Editing a minibinder against dihydroneopterin triphosphate diphosphatase

The target was dihydroneopterin triphosphate diphosphatase from a Gammaproteobacteria bacterium.

Target sequence: MPSDSQLQFKRPESILLVIHTLTHQVLLMKRIRAPAYWQSVAGSIRWSGETALEAAVRELREETGISINASKIKDWQRRFRFTIPPSMRQRFEPGVTRNLEHVYSLCLPRPAPVVLKPDEHSAYCWVDIKMADSMVWSWTNREAIRMVREMRV

Starting minibinder: DDARRAFLRELARIRREMQTGPPTRGKIRLSNGYVVYFAFPPGADLDVVIDLFRLIMRLDRRSSPSSDDDDDDDRRRRRRRDDDDDDRR

Backbone model:
Amino acid sequence: MPSDSQLQFKRPESILLVIHTLTHQVLLMKRIRAPAYWQSVAGSIRWSGETALEAAVRELREETGISINASKIKDWQRRFRFTIPPSMRQRFEPGVTRNLEHVYSLCLPRPAPVVLKPDEHSAYCWVDIKMADSMVWSWTNREAIRMVREMRV
Amino acid sequence: DDARRAFLRELARIRREMQTGPPTRGKIRLSNGYVVYFAFPPGADLDVVIDLFRLIMRLDRRSSPSSDDDDDDDRRRRRRRDDDDDDRR
Repeated sequence: MPSDSQLQFKRPESILLVIHTLTHQVLLMKRIRAPAYWQSVAGSIRWSGETALEAAVRELREETGISINASKIKDWQRRFRFTIPPSMRQRFEPGVTRNLEHVYSLCLPRPAPVVLKPDEHSAYCWVDIKMADSMVWSWTNREAIRMVREMRV
Repeated sequence: DDARRAFLRELARIRREMQTGPPTRGKIRLSNGYVVYFAFPPGADLDVVIDLFRLIMRLDRRSSPSSDDDDDDDRRRRRRRDDDDDDRR
């Protein structure tokens, strides 16, 4: 039975936060740890009663140095469920095989400087949204970028 | 060809700047009109810079199908997409 000792394991619930601009760039960051692919802001929600929106604000600050009021973050009310690869399941409680991912976005007026967490990401770029979906590795990241791209308002 | 030479000149500039100061920043305008803004922290691994520019050039050439043959190796990494997504979460 799960308990407080499960705080050693990742919660199988995460956020994905697409950061984009009024001029249609998307922020991507390159992972240091293998596999070293490009991604949007992402991370697990903490077990300690943290909400998905609170996790999005926290991961944004930790990964990019950007601090912003939660009211500026758009909740897409969309969740992706995906199967955790066997190679990563040791990070999770035995028997956990699926992850629930909440989709958010943040629109900034223009590309902004980013302060990377140097042991997590080695570079960042702002790229046109049409290029961004070809640069990211994960299908959930691509789909979220496409949702943002198709937003007309 | 001309894009490749411009890319190599930009790479040489970035290499010099990464040795001497604050974070290296810049932008590259692609043949399709897209602009990529980039930054590397001080002391960033030059291989990361090269990998970004190679990816950008490959994506630019996809809008022009008469391109370099070296891109074939990059196209074979598709089988890792689902596994890698799960590593972040």

All structures and effects on binding described here were computed, and none was measured.

Round 1. The first edit was F38W, in the binder's second strand. Against the starting design, our first reference, this variant was predicted to be the weaker binder. Tryptophan offers a larger aromatic surface than phenylalanine, but also needs more room. Neither version could be placed reliably on the target, so there were no contacts to explain the loss, and we kept the reference.

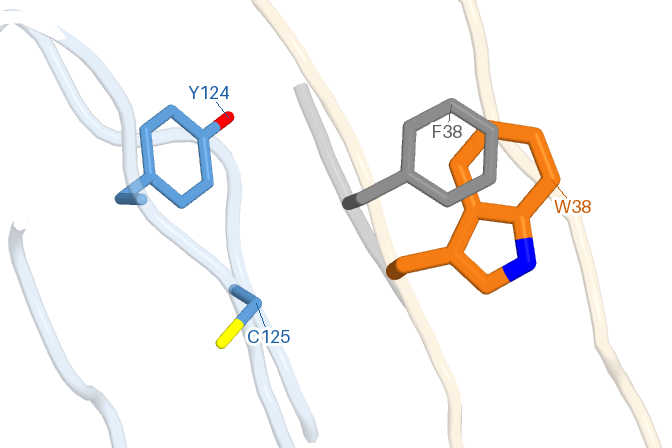
Binder edit F38W near target Y124 and C125, with the old side chain in gray, the new one in orange and target residues in blue. These views use one predicted model apiece and draw its polar contacts as dashes; only those that persist from model to model count as bonds in the text.

Round 2. Next came V36E in the second strand, D51E in the second helix and D86M in a loop near the binder's C terminus. Swapped into the reference, they impaired predicted binding. The binder's position was uncertain before and after. Trading valine, which suits a strand, for a charged glutamate may have been costly, but we could not separate that from the other edits. None was kept.

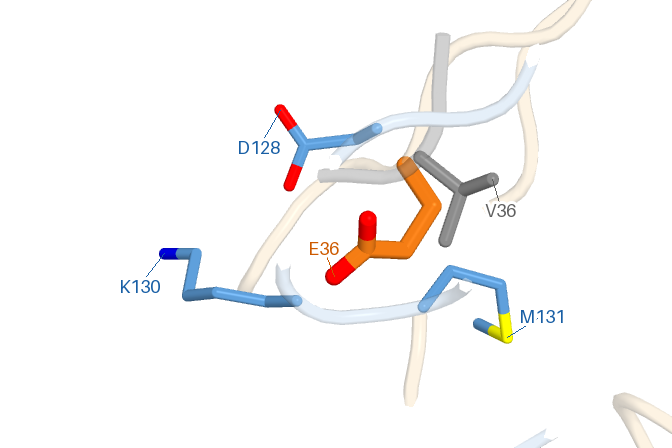
V36E near target D128, K130 and M131, with the old binder laid onto the new pose.

Round 3. With R81V in place, in the binder's third helix, predicted binding was about the same as for the reference. The arginine had belonged to a design with no dependable pose, and the valine found no lasting partner on the target. Giving up a positive charge here apparently mattered little, and the reference stayed.

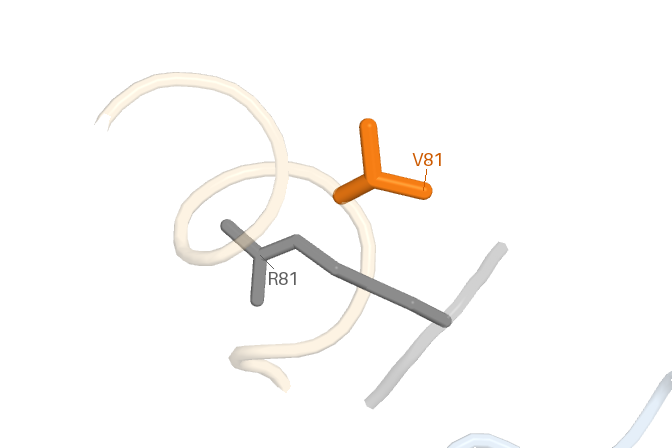
R81V, with the old binder laid onto the new pose and no target residue close enough to draw.

Round 4. The variant with V35E and F40Y, both in the binder's second strand, was predicted to bind the target worse. One edit introduced a charge, and the other added a hydroxyl to an aromatic ring. Both made the strand more polar, but with the docking still unresolved, no particular contact could be blamed. We left both behind.

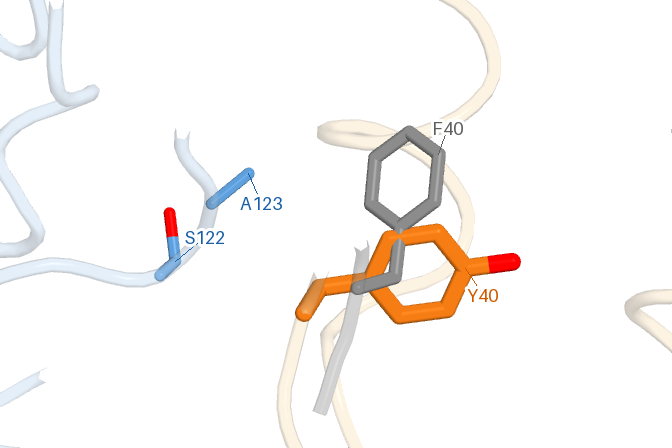
F40Y near target S122 and A123.

Round 5. Carrying F40Y alone, the binder formed a weaker predicted interaction than the reference did. So tyrosine was unfavorable even without V35E. A hydroxyl can be costly when it is buried without a hydrogen-bond partner, although neither design settled well enough for us to check that idea. F40 stayed.

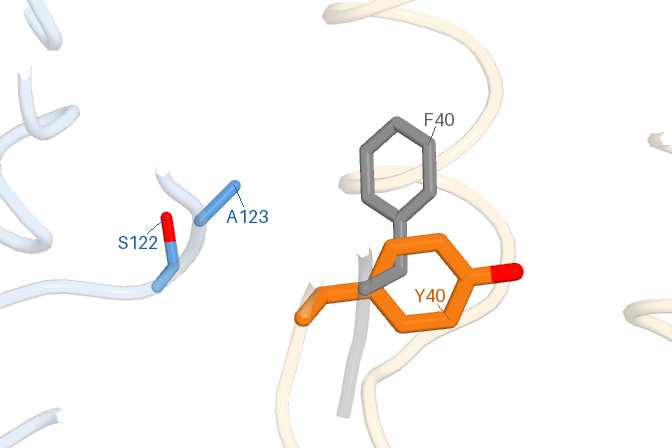
F40Y as a single edit, near target S122 and A123.

Round 6. Here A39G, in the second strand, came with D85K, in the C-terminal loop. Versus the reference, this variant was predicted to be a far stronger binder. Where there had been no trustworthy pose, the backbone of binder G39 now hydrogen-bonded to the backbone of target Y124, and binder K85 lay against target W139. Losing the alanine methyl may have let the two strands come close enough to pair. Lysine, for its part, has a long hydrocarbon stem that suits an aromatic face better than a short aspartate does. Neither edit was tested alone, so the credit belonged to the pair, and both entered the new reference.

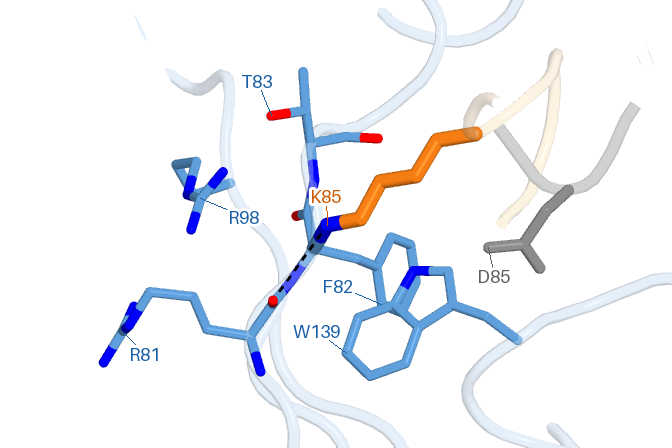
D85K near target R81, F82, T83, R98 and W139, with the old binder laid onto the new pose.

Round 7. Swapped into the reference, Y37W, in the binder's second strand, left predicted binding essentially unaltered. The tyrosine had rested against target P111 and W126, with a backbone hydrogen bond to W126. Tryptophan preserved all of this and also reached target Q25, as the pose shifted. Either ring seemed able to cover the proline and tryptophan surface, and the extra reach brought no clear benefit. We kept Y37.

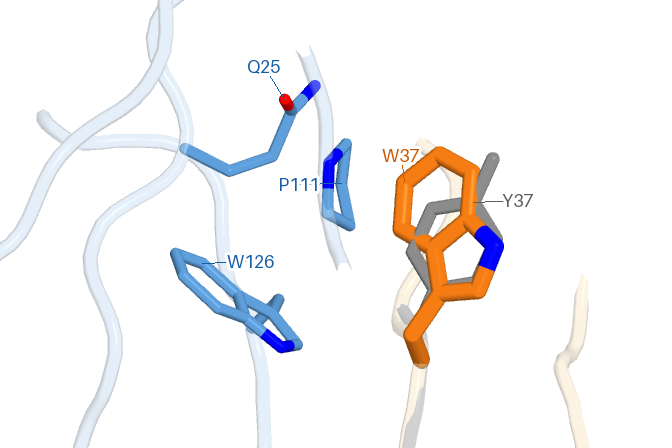
Y37W with target Q25, P111 and W126.

Round 8. With P23V and P42A in loops and Y34N in the second strand, predicted binding was stronger than for the reference. Binder Y34 had leaned on target D128 and M131. The asparagine gave up M131, but stayed against D128 and formed a hydrogen bond to it, as an amide can readily do with a carboxylate. Positions 23 and 42 had no persistent target contact before or after.

The pose also moved. In the binder's second helix, L52 gained contact with target C125, I56 with M131 and L59 with S134, while L55 lost target W38. The gain may have come from the hydrogen bond, the reseated helix or the freedom allowed by removing prolines. All three edits were carried forward in the new reference.

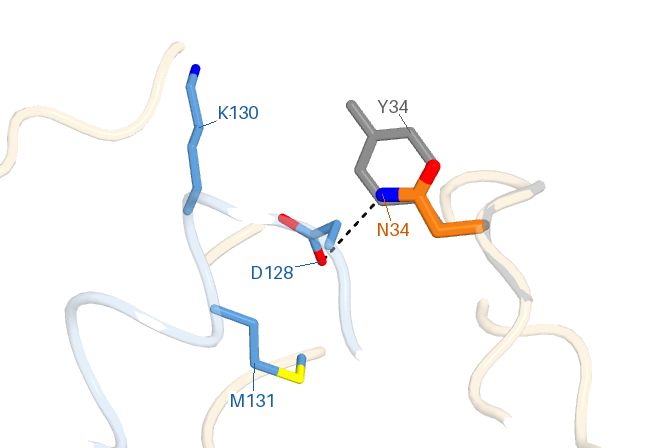
Y34N with target D128, K130 and M131.

Round 9. The variant with D74Q, in a loop, and R75E, in the binder's third helix, was predicted to bind about as well as the reference. One charge was removed and the other reversed. The pose shifted, but neither position engaged the target consistently in either design, which probably explained the indifference. The reference was unchanged.

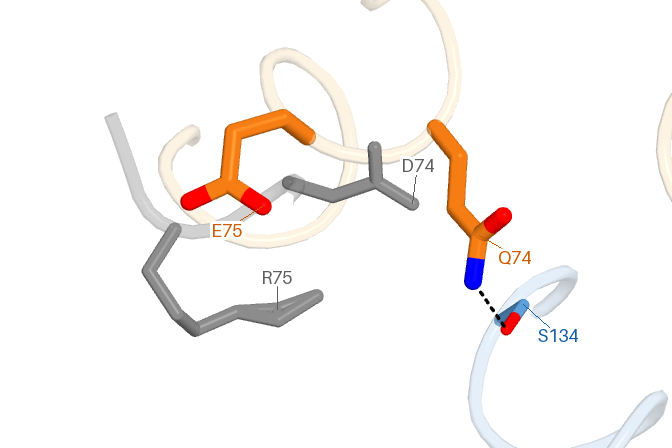
R75E and D74Q near target S134, with the old binder laid onto the new pose.

Round 10. Carrying D82H and R89Y, both in the C-terminal loop, the binder formed a predicted interaction that roughly matched the reference's. Like the charged residues they replaced, the new rings found no regular partner on the target, despite a change in pose. Aromatic surface presumably needed something to lie against before it could help. Neither edit was kept.

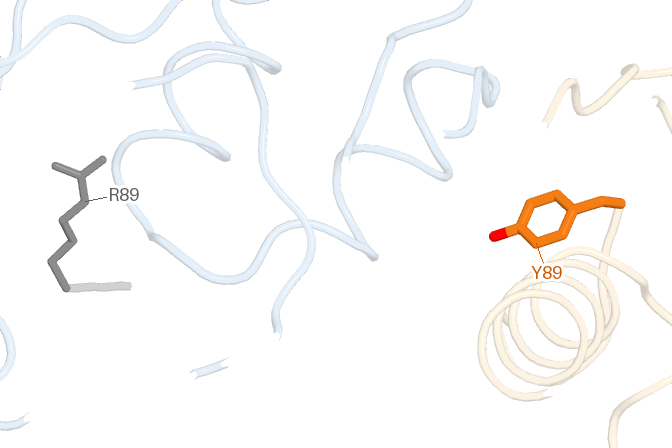
R89Y, with the old binder laid onto the new pose and no target residue within drawing range.

Round 11. We then had G39S in the second strand with L55F in the second helix. Versus the reference, this variant was predicted to be a far weaker binder. Binder G39 had made the backbone hydrogen bond to target Y124, and L55 had touched target M135. After the edits, the binder no longer docked convincingly.

Like the original alanine, serine put a side chain at position 39, and both went with an uncertain pose. That suggested the paired strands left room only for glycine. However, a bulky, rigid phenylalanine could also have disrupted the helix's fit against M135, so the cause remained open. We retained G39 and L55.

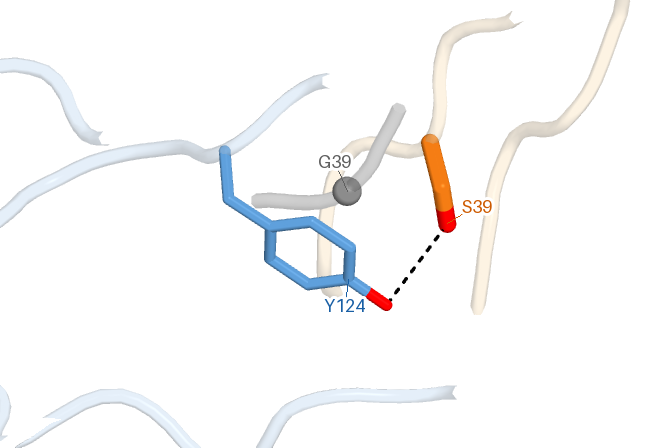
G39S beside target Y124.

Round 12. Swapped into the reference, R80V, in the binder's third helix, made no appreciable difference to predicted binding. The pose changed, but neither the long, charged arginine nor the small, hydrophobic valine held on to the target. As at neighboring position 81, the side chain appeared to matter little, and we kept the reference.

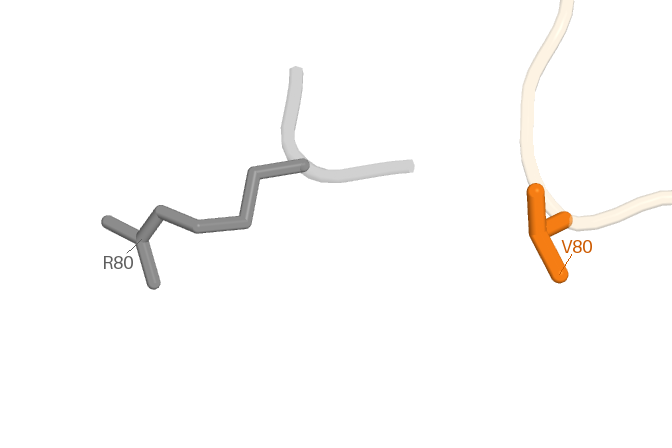
R80V, with the old binder laid onto the new pose and no target residue near enough to show.

Round 13. With D83A and D86R in the C-terminal loop, predicted binding was about the same as for the reference. Neither aspartate had a stable target contact, and neither did the alanine. In the shifted pose, binder R86 reached target M88, perhaps helped by its longer side chain. That added contact brought no clear improvement, and both edits were set aside.

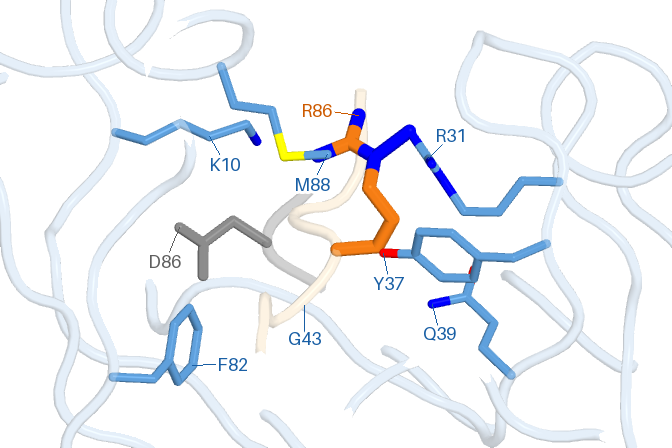
D86R with target K10, R31, Y37, Q39, G43, F82 and M88.

Round 14. The P22R variant, edited in the loop before the binder's first strand, was predicted to bind the target better. Neither proline nor arginine made sustained contact with the target, so direct contacts did not explain the gain. The pose did shift, and releasing proline's constraint on the backbone may have let the binder settle differently. This variant became the reference.

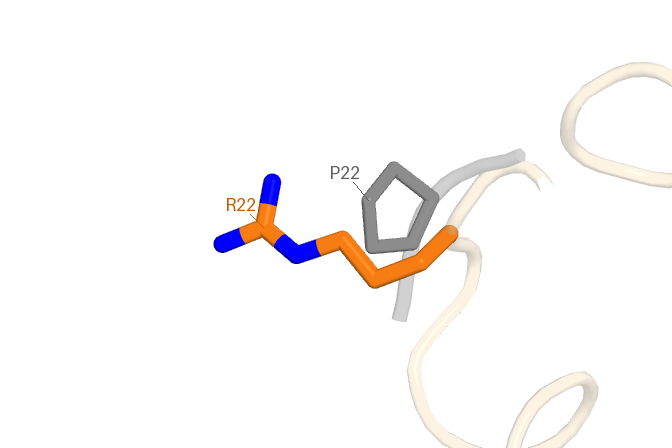
P22R, with no target residue close enough to draw.

Round 15. Carrying L52F and S63V, both in the second helix, the binder formed a predicted interaction comparable to the reference's. Phenylalanine sat against target W38 and C125, just as leucine had, and position 63 stayed out of regular contact. As the pose shifted, binder L30 picked up target M131, L55 regained target W38, and R88 met target F82. Meanwhile, binder I56 lost M131 and L59 lost S134. These gains and losses may have offset each other, and neither edit was kept.

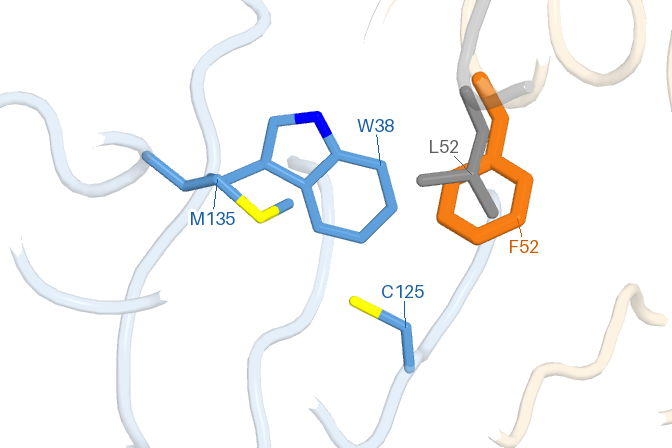
L52F with target W38, C125 and M135.

The best design overall was the reference from round 14, carrying P22R, P23V, Y34N, A39G, P42A and D85K. It was predicted to bind far better than the start, with a confidently modelled interface.

Final minibinder: DDARRAFLRELARIRREMQTGRVTRGKIRLSNGNVVYFGFPAGADLDVVIDLFRLIMRLDRRSSPSSDDDDDDDRRRRRRRDDDKDDRR

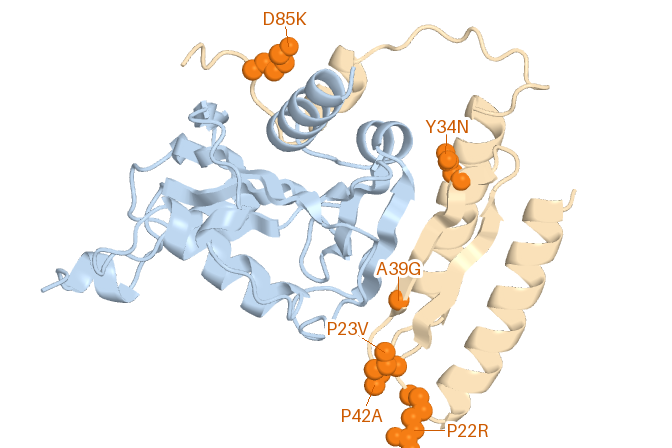
The whole final complex, with the target in pale blue, the binder in pale orange and side chains that differ from the start as orange spheres.

So what did this target want? The predictions favored a binder strand paired with the target strand running from S122 to D128, with backbone hydrogen bonds from binder G39 to Y124 and from Y37 to W126. They favored glycine at 39, though it was never tested alone, and tyrosine or tryptophan at 37, against target P111 and W126. Hydrophobic binder residues V36, F38 and F40 covered target V127, C125 and A123 respectively, and binder P41 met P118 and S122. Polar side chains completed this surface: binder N34 hydrogen-bonded to target D128, while binder R25 lay against P113 and hydrogen-bonded to Y124 and the backbone of V114.

Beside the strand, the predictions favored a hydrophobic face on the binder's second helix. V48 touched target S122, and L52 covered target W38 and C125, where phenylalanine also fitted. Binder L55, I56 and L59 lay along the target helix bearing M131, S134 and M135. Arginine was preferred to proline at binder position 22, probably for an indirect reason.

The predictions argued most strongly against combining serine at 39 with phenylalanine at 55. They also disfavored F38W, F40Y and the combinations that put glutamate at 35 or 36, although these were tried only before the binder had a reliable pose. Later edits to the charged C-terminal stretch made little difference, and even K85 had no lasting target contact in the final model. The predictions favored preserving the close strand pairing and the hydrophobic packing beside it.